User: Which surface of the Dickeya peptidylprolyl isomerase does this antibody Fv cover?

Target: MANTAAALHILVDTEQQATDILAQLEKGADFQQLAKKHSTCPSKRNGGDLGEFRKGDMVPDFDKAVFSCELLKPFGPVKTQFGYHIIKVLYRN

Starting design: VH: EVQLVESGGGLVQPGGSLKLSCAASGFDFKYVFINWVRQAPGKGLEWVARIETKVDGYDTYYADSVKDRFTISRDDSKNTAYLQMNNLKTEDTAVYYCARTFVLNPGAFDYWGQGTLVTVSS VL: QTVVTQEPSLTVSPGGTVTLTCGSSTGAVTDKSFANWVQQKPGQAPRGLIGSTSSRFSGTPARFSGSLLGGKAALTLSGVQPEDEAEYYCLLKHGDLGVFGGGTKLTVL

Model: It covers a largely hydrophobic pocket lined by target His9, Leu50, Met58, Phe62, Phe82 and His85, with Pro42, Asp57 and Gln81 around it. HC and LC mark the antibody's heavy and light chains, each numbered sequentially; unlabelled residues belong to the target. All structures and outcomes here are computed, not measured.

User: I'm tempted to drop HC Asp56→Gln with HC Val103→Glu from the panel. Would I miss a better binder?

Model: No, predicted binding is about the same, so the start remains the baseline. HC Gln56 still meets Pro42 but loses a backbone hydrogen bond to Arg45, while HC Asn105 gains a bond to the Met58 backbone. HC Glu103, like the valine, only grazes the target.

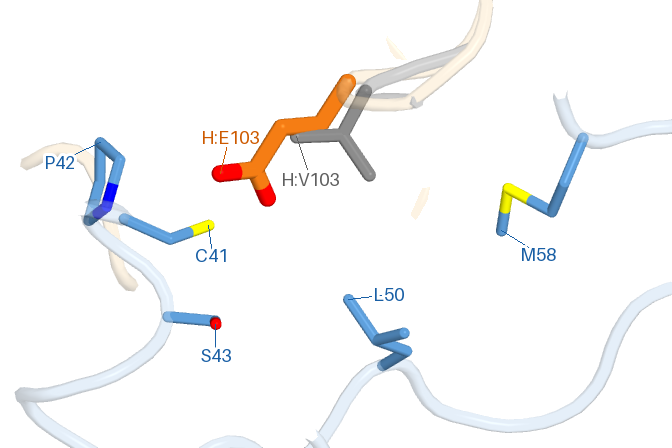
HC Val103→Glu near Cys41, Pro42 and Leu50, with the old side chain gray, the new orange and target residues blue. The close-ups each come from a single predicted structure, whose polar contacts are dashed; the text follows the consensus of the predictions, so the two can differ.

User: Would LC Lys32→Val with LC Ser55→Arg disrupt binding?

Model: Yes, predicted binding declines. The original residues only brush Gln81 and Pro60, respectively, and the variant cannot be placed reliably, so the cause is unclear.

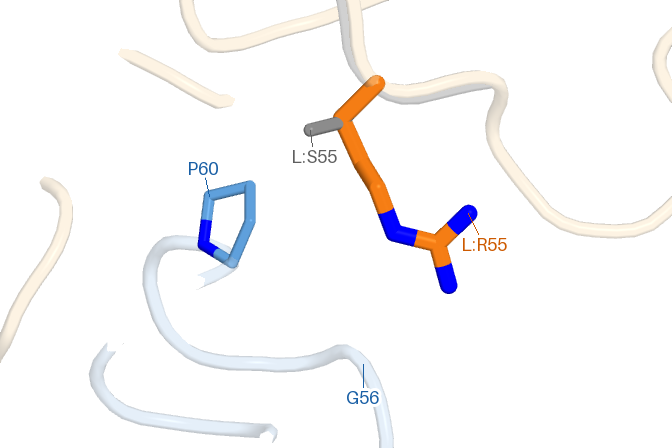
LC Ser55→Arg overlaid on the baseline pose, near Gly56 and Pro60.

User: What does HC Val103→Glu with LC Ser33→Asn do to the strength of the complex?

Model: It strengthens the modelled complex greatly, and this design becomes the baseline. HC Glu103 now rests against Pro42, perhaps because glutamate reaches farther than valine. LC position 33 makes no lasting contact either way, though the swaps' effects cannot be separated.

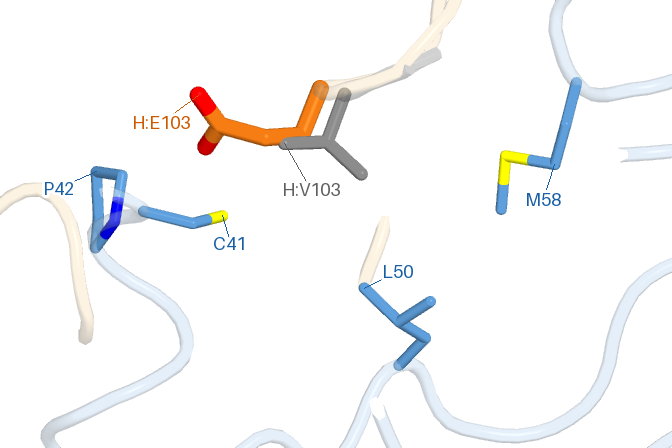
HC Val103→Glu beside Cys41, Pro42, Leu50 and Met58.

User: Does HC Arg100→Gly with LC Phe34→Leu improve binding?

Model: No, predicted binding is far worse, and the pose changes. Glycine loses the arginine's salt bridge to Asp57, and leucine loses the aromatic ring's packing against Val59, Gln81 and Phe82. Either loss could be responsible.

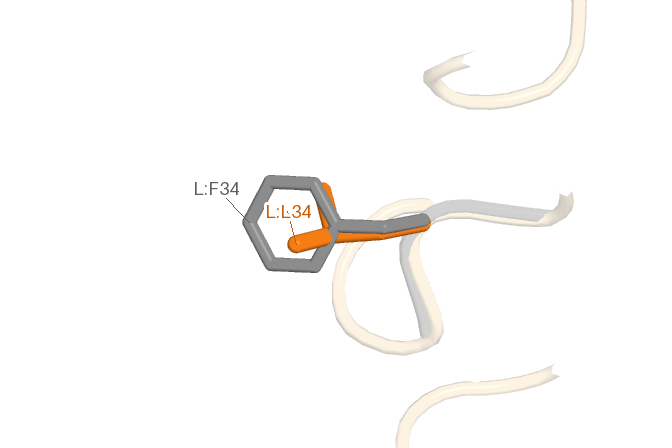
LC Phe34→Leu, with the baseline binder overlaid on the new pose.

User: Would skipping LC Phe34→Thr mean missing a better binder?

Model: No, drop it; predicted binding falls sharply, with no dependable pose. This lone swap shows that the phenylalanine matters. Small, polar threonine probably cannot cover Val59, Gln81 and Phe82 as the ring does.

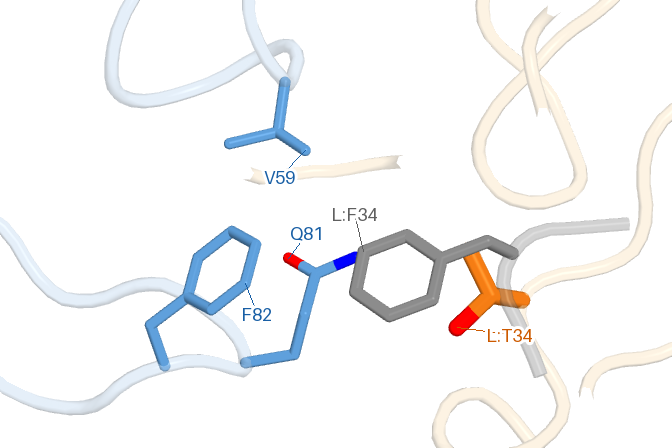
LC Phe34→Thr overlaid on the baseline pose, beside Val59, Gln81 and Phe82.

User: Would HC Lys30→Glu with LC Gly98→Asp disrupt binding?

Model: No, modelled binding looks undisturbed, and the baseline stays. Neither position holds on to the target before or after, which may explain why the added negative charge is tolerated.

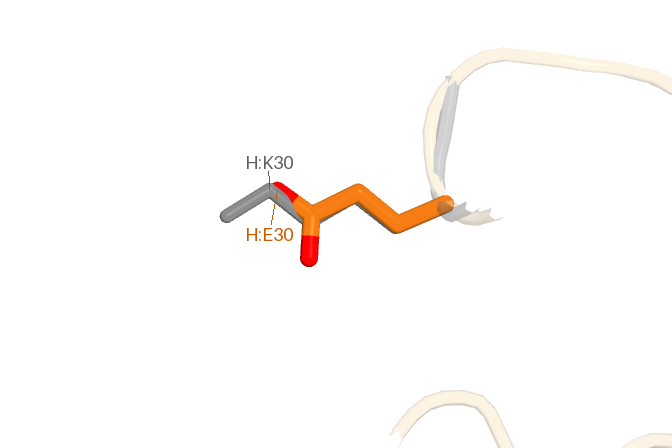
HC Lys30→Glu, with no target residue close enough to draw.

User: What do HC Arg100→Pro and LC Asp31→Gly do to the complex?

Model: They are predicted to weaken it. Proline gives up the Asp57 salt bridge, and glycine loses packing and a backbone hydrogen bond with Gln81. New contacts elsewhere with Asn46, Phe53 and Arg54 apparently cannot compensate, even with HC Asp110 no longer near the like-charged Asp57.

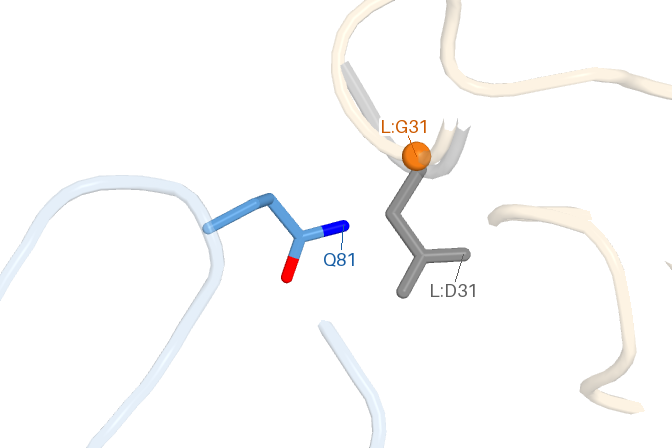
LC Asp31→Gly beside Gln81.

User: Does HC Glu103→Val with LC Ser55→Asp improve binding?

Model: No, computed binding is much worse. LC Asp55 settles against Pro60, but valine gives up the glutamate's Pro42 contact. HC Val55 also leaves Pro42, and LC Asp31 loses its Gln81 hydrogen bond. This fits a useful role for HC Glu103 without isolating it.

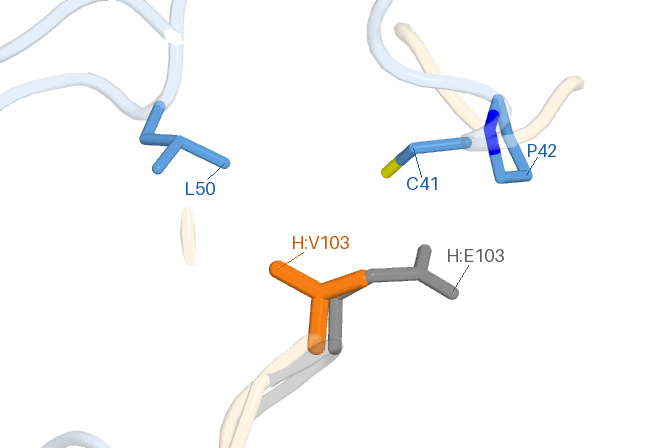
HC Glu103→Val near Cys41, Pro42 and Leu50.

User: If I drop HC Leu104→Tyr with LC Phe34→Ala, do I lose a better binder?

Model: No, predicted binding declines steeply, and no reliable pose emerges. HC Leu104 normally fills the hydrophobic pocket, its backbone hydrogen-bonded to that of Val59. Tyrosine may be too bulky there, but losing the LC Phe34 ring could explain the result alone.

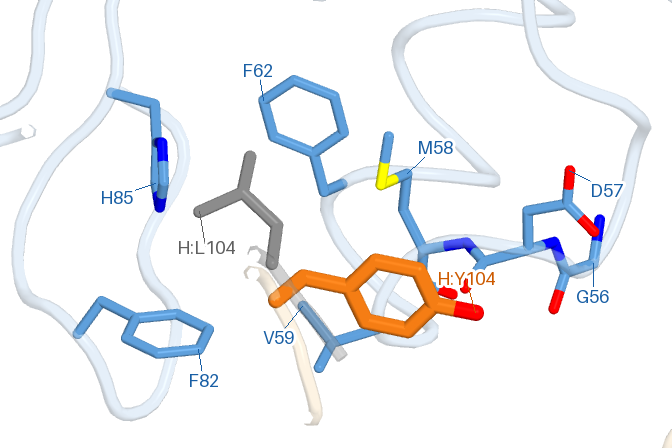
HC Leu104→Tyr overlaid on the baseline pose, among Met58, Val59, Phe62, Phe82 and His85.

User: Would HC Tyr31→Arg with HC Val55→Asp disrupt binding?

Model: No, predicted binding hardly moves, and neither swap is carried forward. Arginine keeps the tyrosine's contacts with Leu50 and Gly51 and forms a salt bridge with Asp49. Aspartate stays against Pro42 and adds a hydrogen bond to Asn46. The cost of stripping water from these charges may offset the new bonds.

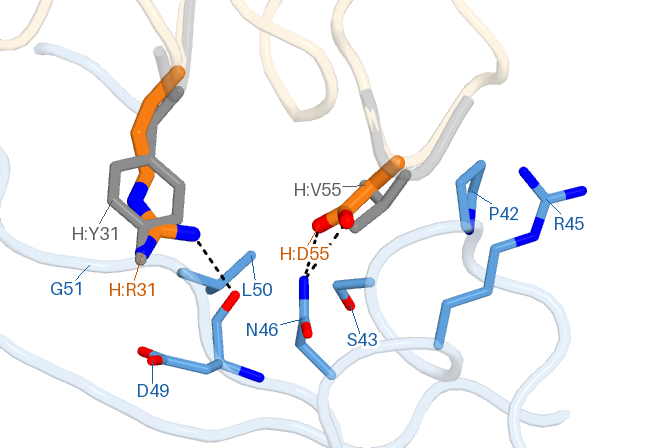
HC Tyr31→Arg and HC Val55→Asp near Pro42, Arg45, Asn46, Asp49 and Leu50.

User: How do HC Asp56→Gln and LC Ser54→Asn affect the strength of the complex?

Model: They weaken the modelled complex greatly. HC Gln56 still touches Pro42, and LC position 54 remains without a stable contact. The damage may be indirect: HC Val55 and HC Glu103 both come off Pro42, and LC Asp31 loses its hydrogen bond to Gln81.

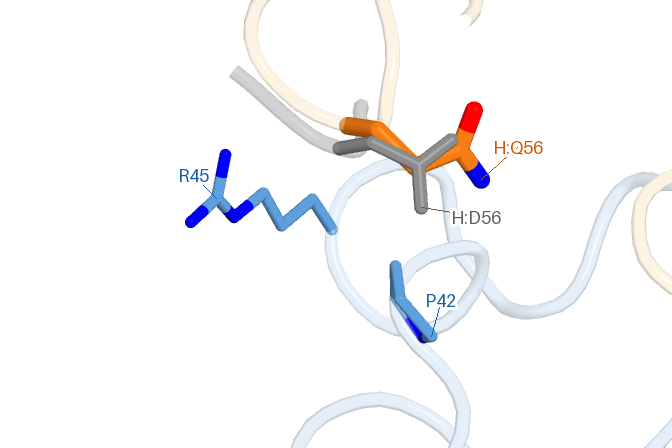
HC Asp56→Gln beside Pro42 and Arg45.

User: Does LC Ser54→Asn with LC Gly98→Met improve binding?

Model: Yes, predicted binding improves, and both swaps join the baseline. The contacts don't explain why: LC Asn54 merely skims Pro60, LC Met98 finds no steady partner, and LC Asp31 loses its packing against Gln81.

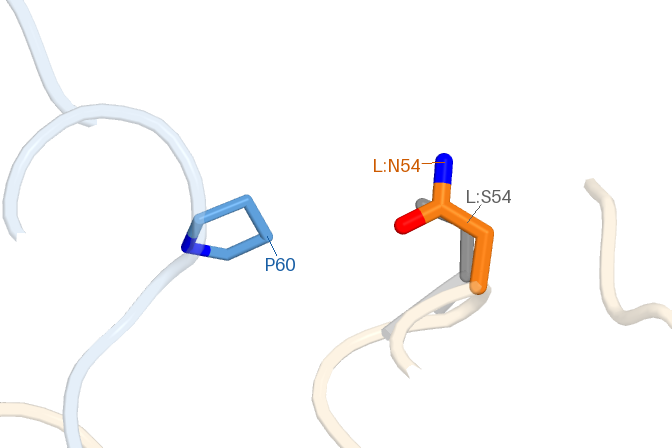
LC Ser54→Asn near Pro60.

User: I'm tempted to leave out HC Asp56→Val with LC Ser55→Phe. Would I miss a better binder?

Model: No, leave it out; binding is expected to be far weaker. In the baseline, HC Asp56 lies against Pro42 and LC Ser55 just reaches Pro60. Hydrophobic replacements may suit these spots poorly, but without a trustworthy pose that is conjecture.

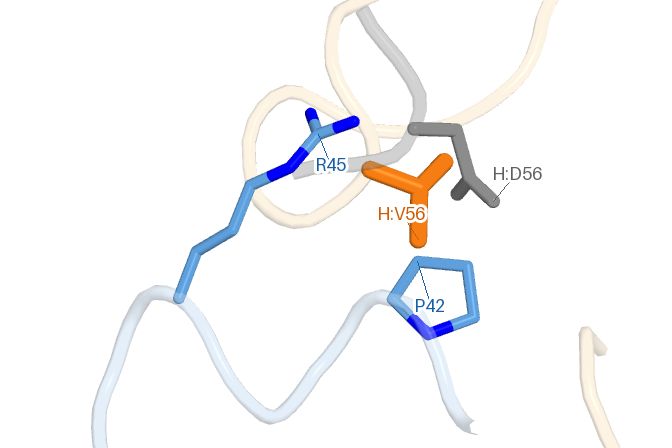
HC Asp56→Val overlaid on the baseline pose, near Pro42 and Arg45.

User: Would HC Asp56→Gln with HC Gly57→Leu disrupt binding?

Model: Yes, computed binding suffers, although glutamine retains the Pro42 contact and leucine presses against Arg45, which glycine only grazes. The contacts give no clear cause. The loop may prefer a negative charge near Arg45, or need glycine's flexibility.

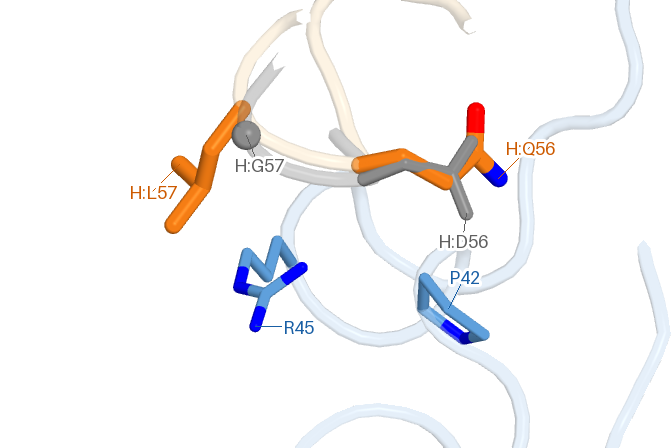
HC Asp56→Gln and HC Gly57→Leu beside Pro42 and Arg45.

User: What do HC Ala108→Gly and HC Tyr111→Trp do to the complex?

Model: They are predicted to strengthen it, giving a new baseline. Alanine's faint contact with Asp57 disappears, and neither new residue engages the target steadily. HC Pro106 gains packing against Phe82, so the pair may work by adjusting the shape of CDR-H3.

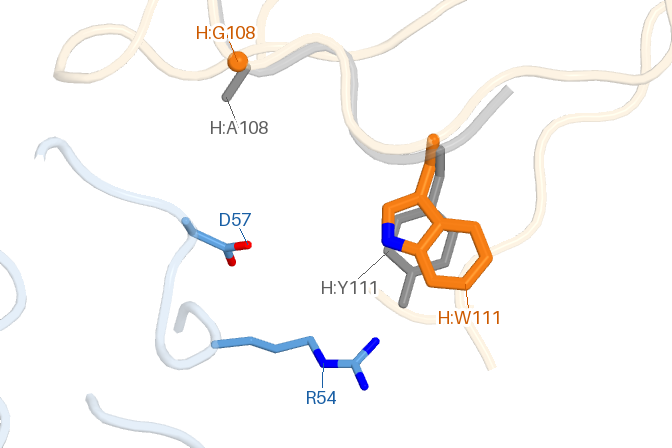
HC Ala108→Gly and HC Tyr111→Trp near Arg54 and Asp57.

User: Does HC Asp110→Ala improve binding?

Model: Yes, predicted binding improves, and the swap is kept. The aspartate sits close to the target's Asp57, so neutral alanine probably relieves repulsion without needing a contact of its own. Elsewhere, HC Val2 gains packing with Arg54, HC Val55 with Arg45 and HC Phe102 with Phe53, while HC Pro106 leaves Phe82.

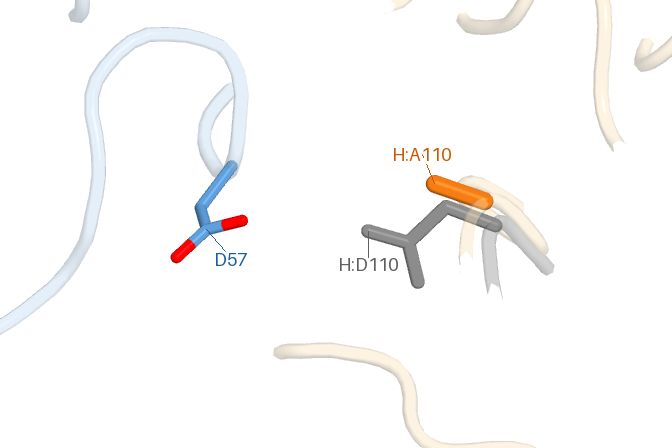
HC Asp110→Ala beside Asp57.

User: Which design ranks highest overall?

Model: That last one, which has a confidently modelled interface and is predicted to bind far better than the start. It carries HC Val103→Glu, HC Ala108→Gly, HC Asp110→Ala, HC Tyr111→Trp, LC Ser33→Asn, LC Ser54→Asn and LC Gly98→Met.

Final design: VH: EVQLVESGGGLVQPGGSLKLSCAASGFDFKYVFINWVRQAPGKGLEWVARIETKVDGYDTYYADSVKDRFTISRDDSKNTAYLQMNNLKTEDTAVYYCARTFELNPGGFAWWGQGTLVTVSS VL: QTVVTQEPSLTVSPGGTVTLTCGSSTGAVTDKNFANWVQQKPGQAPRGLIGSTNSRFSGTPARFSGSLLGGKAALTLSGVQPEDEAEYYCLLKHGDLMVFGGGTKLTVL

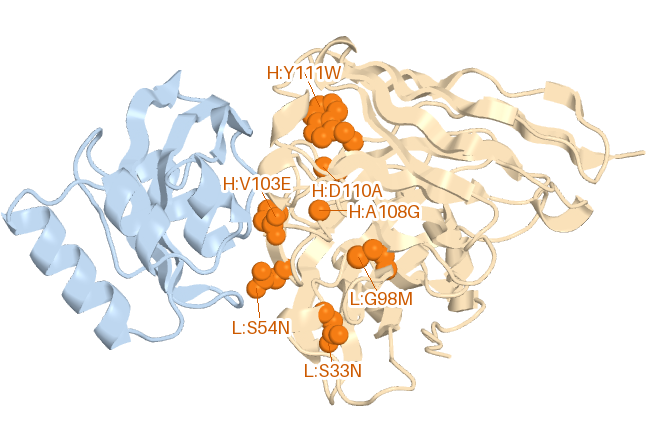
The whole final complex, target pale blue and binder pale orange, with side chains that differ from the start as orange spheres.

User: So what does this target want from a binder?

Model: The predictions favor a hydrophobic center with well-placed charges around it. Leucine at HC 104 fills the pocket, and an aromatic ring at LC 34 covers Val59, Gln81 and Phe82. Near Asp57, they favor positive arginine at HC 100 and neutral alanine at HC 110. Against Pro42, they favor glutamate at HC 103 and aspartate at HC 56. Only the preferences at LC 34 and HC 110 rest on single swaps; the others are inferred from pairs.

Avoid shrinking LC Phe34, breaking the Asp57 salt bridge or putting a negative charge beside Asp57. Be wary of replacing HC Asp56 or LC Ser55, since no design that does so improves predicted binding, and don't assume that extra polar bonds at the rim will help.